# Shaping a minibinder against a quinoa F-box protein

The starting design is an 88-residue minibinder that rests its second and third helices against a largely helical surface of the putative F-box protein At1g67623 from Chenopodium quinoa.

Target sequence: MEVEVKRRKFTTCMVDILPSEVLATILSFVAKSSPADLFRCKLSCKRLRRIAEEKGVLQQIHLRWIKARISWPHRQAAEKFFMKCVENEHPEALLEFGFRQYFNTLVVDEGLTMLERATELQNSVAAYVVSLIYIYTGEEERGVKLLENTINSIGSAGIV

Starting design: MSLKNLTPEERKEIIEKLDKLEKKFGKKDFPNYFKFGKKLLKKNPNGLIYDAFKFLLLYIYLYYSLYLGEPSEKAKKIIKEIEEELFK

This is the structural model for those sequences.
């Protein structure tokens, strides 16, 4: 018991000692390589939980993990976390939510705003969508210019 | 890259293909995207713009079926028909 208490106190002290920037860097790596382990870190310590929810950490989680049903106990938990990623400007989440709002739910102003933000964050697929929307709405020169710039910046890698 | 406009005949054929795909797949999943594509083609007959529309349509189905997990049998069928109708 005394040895276990000392190990737990030592581990807690090391987490408390490290600067938040260092912990965010570590958690960003964890988020990118193993989102499940990121969530285990969040459950282990309140400080790690707060840092794991920072914009820079959340943006490292691959959307495929966020969308995988096996990652979540129920649909509401998955949707809640997806929306947290949208609110924290995760570029792929902005693309998906923006596309859904524009083309499925027809909340076109919100959808376009989110797609434009994803474009500013260098999401090339969002740039394609925004370019076509501009052409559709009558801003043809703006849309064509964006389309050409997007194609040039991608080169031959513009296809999925 | 050539900036060629589609002929009236080519546009008619493409609109018919989009109508076919919309009737088969588009009403539930992406009801407004096929409508968007048809109106886009009417406003600007540029082949490059249509090519961008085709690749984005294919990307959406690939994204939902391959990138986010194992594709459903419905998604595989949609992808195959998009490829056969628009990319041949």
């Amino acid at each position: 018991m005394e040895v276990e208490v000392k190990r737990r106190k030592f581990t807690t002290c090391m987490v408390d000692i490290l600067p938040s920037e260092v912990l965010a860097t570590i958690l960003s790596f964890v988020a990118k390589s193993s989102p499940a382990d990121l969530f285990r870190c969040k459950l282990s310590c309140k400080r790690l939980r707060r840092i794991a929810e920072e914009k820079g950490v959340l943006q490292q989680i691959h959307l495929r993990w966020i969308k995988a049903r096996i990652s979540w106990p129920h649909r509401q938990a998955a949707e809640k976390f997806f929306m947290k990623c949208v609110e924290n400007e995760h570029p792929e989440a902005l693309l998906e939510f923006g596309f859904r709002q524009y083309f499925n739910t027809l909340v076109v102003d919100e959808g376009l705003t989110m797609l434009e933000r994803a474009t500013e964050l260098q999401n090339s697929v969002a740039a394609y969508v925004v370019s076509l929307i501009y052409i559709y709405t009558g801003e043809e020169e703006r849309g064509v210019k964006l389309l050409e710039n997007t194609i040039n910046s991608i080169g031959s890698a513009g296809i999925v | 890259m050539s900036l060629k406009n589609l002929t009236p005949e080519e546009r008619k054929e493409i609109i018919e293909k989009l109508d076919k795909l919309e009737k088969k797949f588009g009403k539930k999943d992406f009801p407004n995207y096929f409508k968007f594509g048809k109106k886009l083609l009417k406003k600007n007959p540029n082949g490059l713009i249509y090519d961008a529309f085709k690749f984005l349509l294919l990307y959406i189905y690939l994204y939902y079926s391959l990138y986010l997990g194992e594709p459903s049998e419905k998604a595989k069928k949609i992808i195959k028909e998009i490829e056969e109708e628009l990319f041949k």

The binder's F30 and Y33 lie against target F99, while N32 hydrogen bonds to the backbone of target F103. Along helix 2, F36 and L40 cover a greasy patch around target L132 and Y136, flanked by the binder's K39 and K43. From helix 3, I49, A52, L56, Y59 and I60 meet target I135, Y128, V129, V125 and F99, respectively.

Every structure and outcome here is a prediction, with no laboratory measurement behind it. Mutations are always in the binder, and each variant is built from and compared with the incumbent, the best design so far.

## Helices 2 and 3 around target L132 and Y136

The first variant, F36->H with L56->F, is predicted to bind far more weakly. F36 ordinarily nestles among target F103, L132, I133 and Y136, and L56 meets target V129. The variant has no reliable placement, so explanations are guesses: histidine may be too polar for this patch, or phenylalanine too bulky at 56.

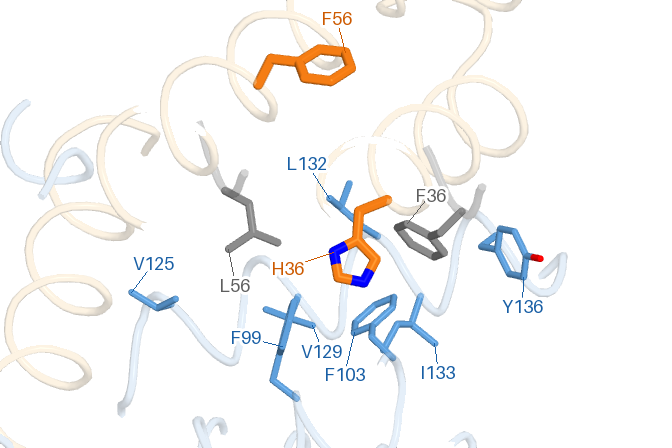
F36->H and L56->F overlaid on the earlier pose near target F103, V129, L132 and Y136, with old side chains gray, new ones orange and target residues blue. The close-ups each come from a single predicted structure, whose polar contacts are dashed; the discussion ignores those that don't recur across predictions.

With K43->L and I49->M, computed binding goes down sharply, and the pose becomes uncertain. K43 donates a hydrogen bond to the backbone of target Y136, which a leucine side chain cannot do. Methionine may also fit target I135 less snugly than the branched I49.

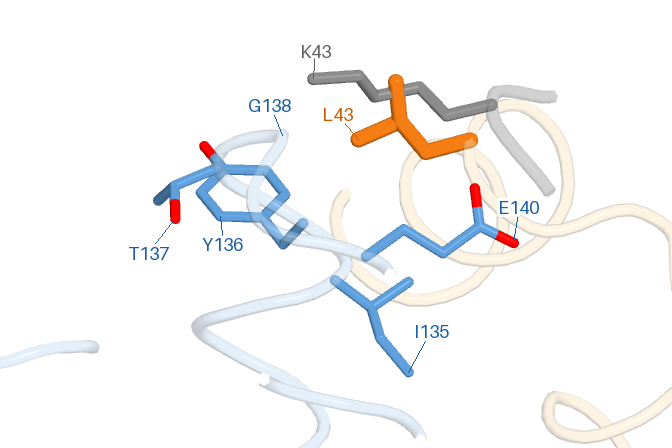
K43->L beside target I135, Y136 and E140.

Pairing I49->L with F55->Y is predicted to be very harmful. The first reshapes the side chain against target I135, and the second adds a hydroxyl to a ring that has no consistent target partner. Without a trustworthy pose, neither can be singled out.

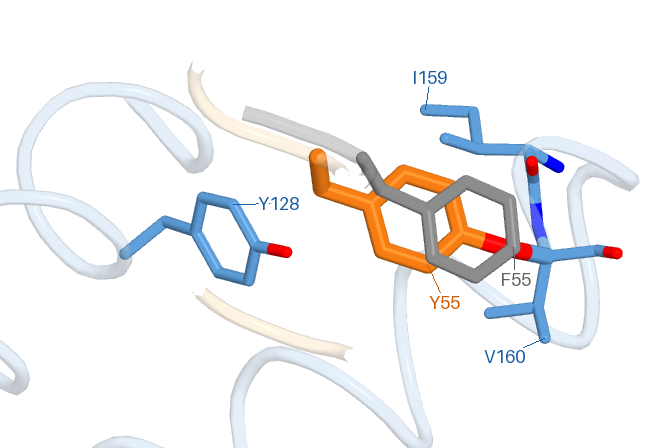
F55->Y near target Y128, I159 and V160.

F30->Y plus F55->L is much less likely to bind, by the model, which finds no convincing placement. The loop residue F30 leans on target F99, where an added hydroxyl might be awkward to bury, but losing the ring at 55 could matter too.

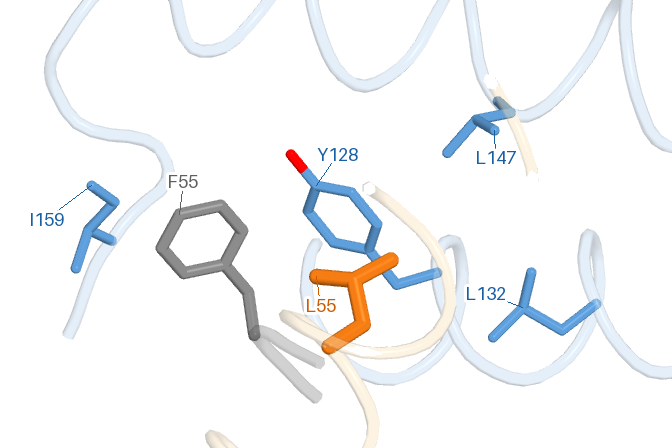
F55->L overlaid on the earlier pose, near target Y128, L132, L147 and I159.

Combining K43->L with L68->R is predicted to be strongly deleterious, and the docking is again unresolved. L68 has no regular hold on the target in the incumbent. Both variants with leucine at 43 fare badly, which suggests, without proving, that the bond to the backbone of target Y136 matters.

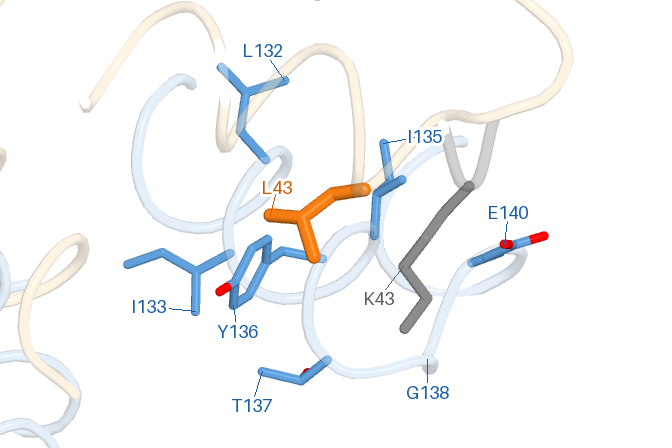
K43->L superimposed on the earlier pose, with target I135, Y136, T137 and E140.

## Helix 2 and its loops, from target F103 to Y136

N32->V and K43->P send computed binding steeply down, leaving no dependable pose. The original side chains hydrogen bond to the target backbone at F103 and Y136, respectively. Neither replacement can do so, and proline may also distort helix 2.

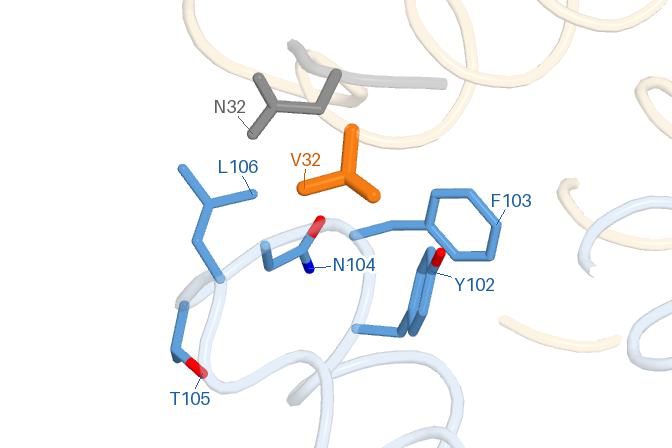
N32->V overlaid on the earlier pose beside target F103, N104 and L106.

The variant carrying F36->P and N44->A is predicted to bind much more weakly and cannot be placed with confidence. N44 only grazes target I135 and E140, so suspicion falls on the proline, which removes a well-buried ring and interrupts the helix's backbone hydrogen bonding.

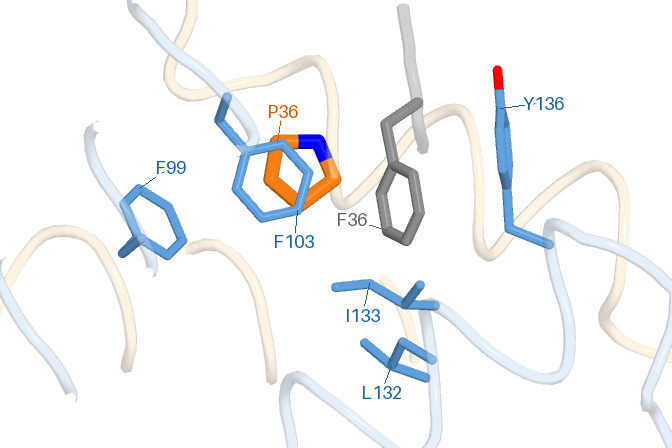
F36->P set on the earlier pose among target F103, L132, I133 and Y136.

Together, Y33->F and F36->R are predicted to be severely harmful. Phenylalanine preserves the ring that Y33 lays against target F99 and F103, whereas arginine brings a charge to the hydrophobic site of F36. That seems the likelier problem, though no firm pose confirms it.

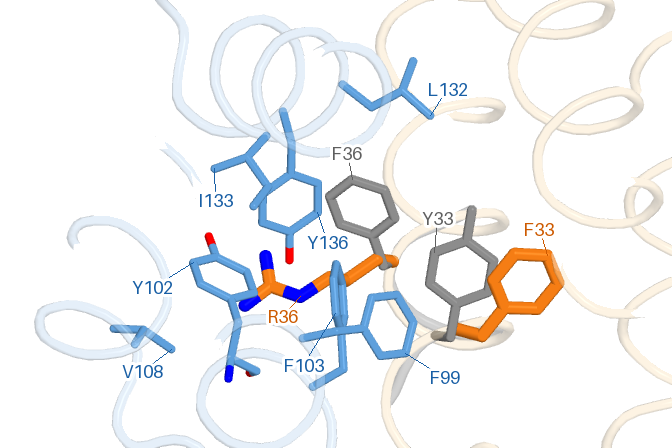
F36->R and Y33->F overlaid on the earlier pose, facing target F99, F103, L132 and Y136.

## Helix 3, from target E96 to Y128

With I60->K and Y63->Q, the design is predicted to bind more tightly, and it becomes the incumbent. K60 keeps the contact with target F99, plausibly through its hydrocarbon stem, and brings a positive charge near target E96. Q63 brushes that glutamate, as the tyrosine does, and also target L63. Elsewhere, binder P31 gains contact with target N104, and binder Y67 with target L63 and R64. Either mutation could be responsible.

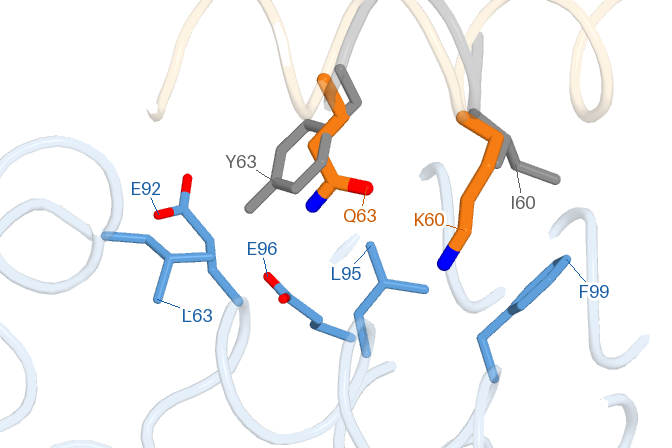
Y63->Q and I60->K near target L63, E96 and F99.

L40->I with A52->R is predicted to be highly deleterious and yields no credible pose. In the incumbent, little A52 sits close against target Y128, L132 and L147, probably leaving no room for arginine. Isoleucine at 40 might also disturb the fit with target L132, I135 and Y136.

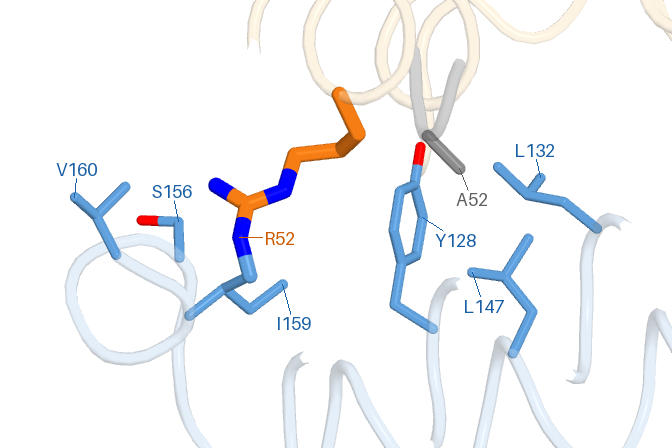
A52->R among target Y128, L132, L147 and I159.

## The rim and core near target Y136 and F103

Computed binding goes up with K39->E and L62->A, and both are carried forward. Like the lysine, E39 lies against target Y136, but it adds a hydrogen bond, presumably accepted from the tyrosine hydroxyl. Position 62 stays out of the interface, though an indirect contribution is possible. Binder Y59 also picks up target L95, while binder Y67 lets go of target R64.

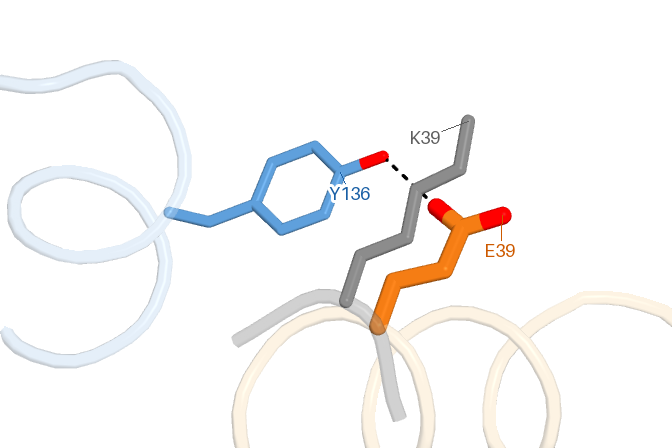
K39->E next to target Y136.

N32->G plus N46->K is far less likely to bind, by the model. Glycine gives up both the hydrogen bond to the backbone of target F103 and the contact with target L106, and it may loosen the loop. K46 offers only a glancing touch on target V144.

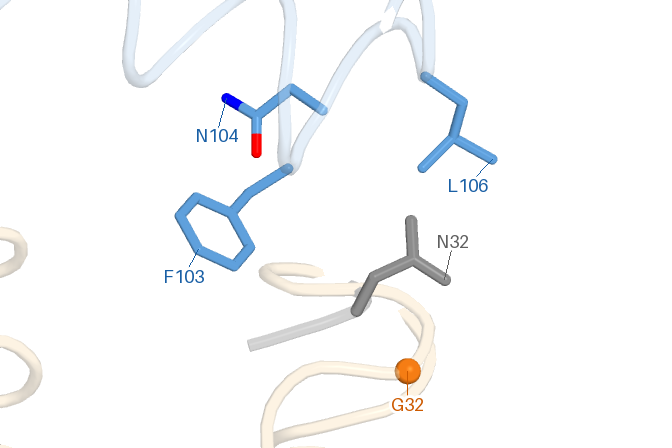
N32->G beside target F103, N104 and L106.

The pair E39->R and Y67->H is predicted to be neutral, so the incumbent stays. Arginine loses the hydrogen bond to target Y136 but still rests against it, and neither residue at 67 engages the target consistently. The bond therefore looks dispensable, which cautions against crediting it for the earlier gain.

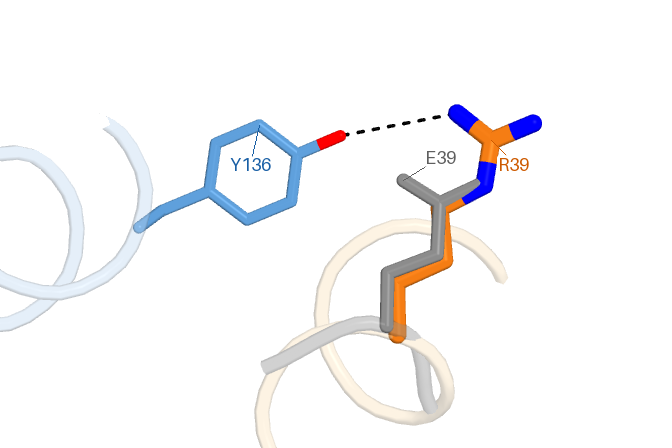
E39->R alongside target Y136.

Computed binding drops heavily with F36->H and F53->E, and the pose is left in doubt. Histidine again puts a more polar ring at the hydrophobic centre. F53 only skims target L132, but a charge there could unsettle the binder's own fold.

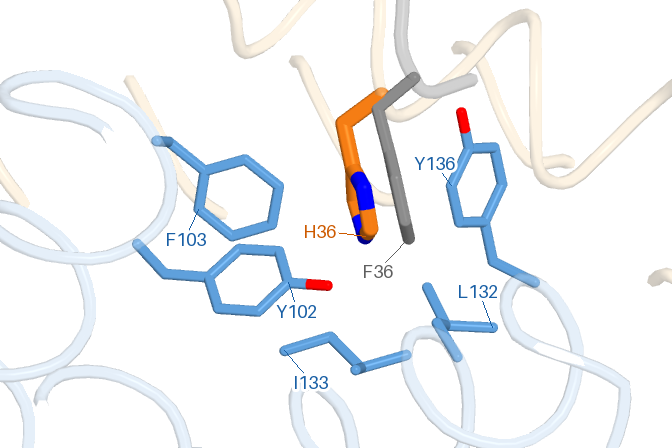
F36->H overlaid on the earlier pose, among target F103, L132, I133 and Y136.

## Helix 3 beside target E96 and R64

N32->G with K60->R is predicted to bind far more weakly. The contacts do little to explain this: R60 retains the salt bridge to target E96 and the contact with target F99 that K60 makes in the incumbent, and G32 bonds to target F103 through its own backbone. Since both glycine variants fare poorly, loss of the asparagine side chain is a reasonable suspect.

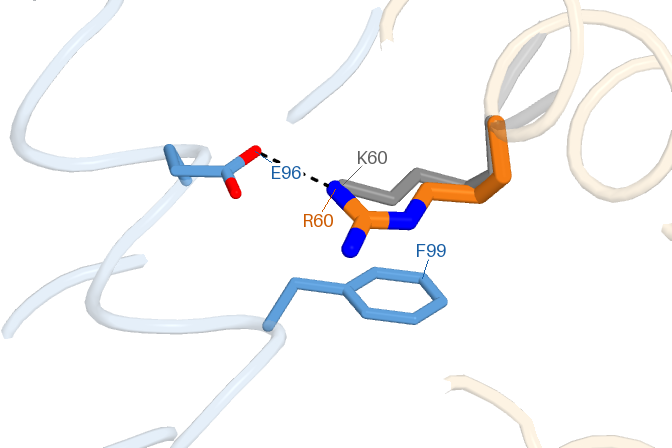
K60->R with target E96 and F99.

D51->K with Q63->N is predicted to be beneficial, and this variant takes over as incumbent. Where Q63 just brushes target L63 and K67, the shorter asparagine hydrogen bonds to target R64 and, through its backbone, to target K67. Position 51 has no lasting target contact before or after, but its charge reversal may contribute as well.

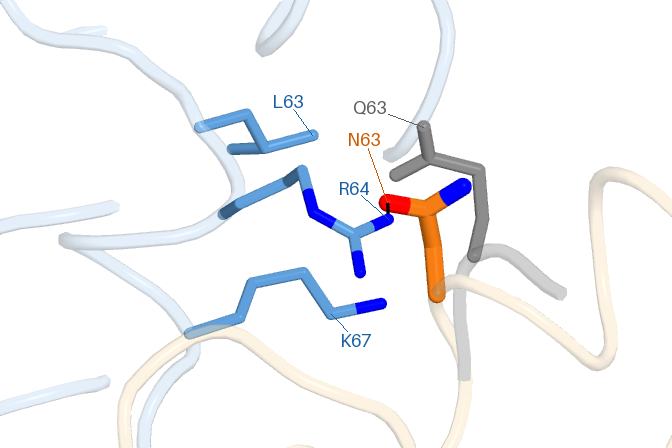
Q63->N near target L63, R64 and K67.

## The whole interface

That last variant is the best overall, with a confidently modelled interface and much tighter predicted binding than the start. It carries K39->E, D51->K, I60->K, L62->A and Y63->N, the last by way of glutamine.

Final design: MSLKNLTPEERKEIIEKLDKLEKKFGKKDFPNYFKFGKELLKKNPNGLIYKAFKFLLLYKYANYSLYLGEPSEKAKKIIKEIEEELFK

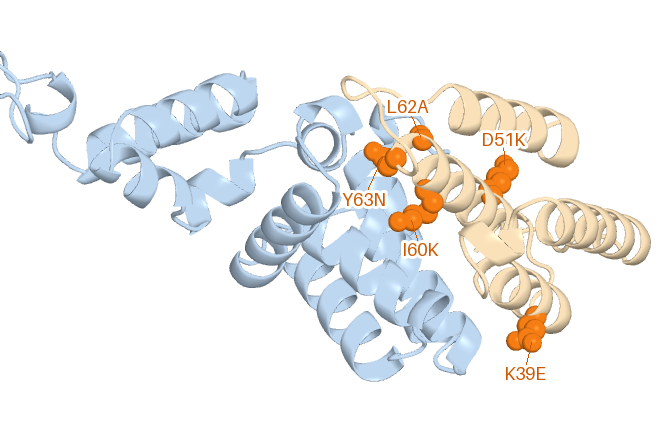
The final complex, with the target pale blue, the binder pale orange and side chains that differ from the start as orange spheres.

Because mutations always come in pairs here, preferences at single positions are inferences. The predictions favor a hydrophobic centre: phenylalanine at binder position 36 and leucine at 40 against target L132 and Y136, a small alanine at 52 against target Y128, and Y33, I49, F55, L56 and Y59 covering the neighbouring nonpolar surface.

Around that centre, they favor well-placed polar groups. Binder N32 and K43 donate hydrogen bonds to the target backbone, K60 pairs with target E96, and N63 meets target R64 and K67. Position 39 appears to accept either charge on a side chain long enough to lie against target Y136. The changes to avoid are polar or charged replacements at 36, a bulky charge at 52, proline in helix 2, and side chains at 32 or 43 that cannot donate a hydrogen bond.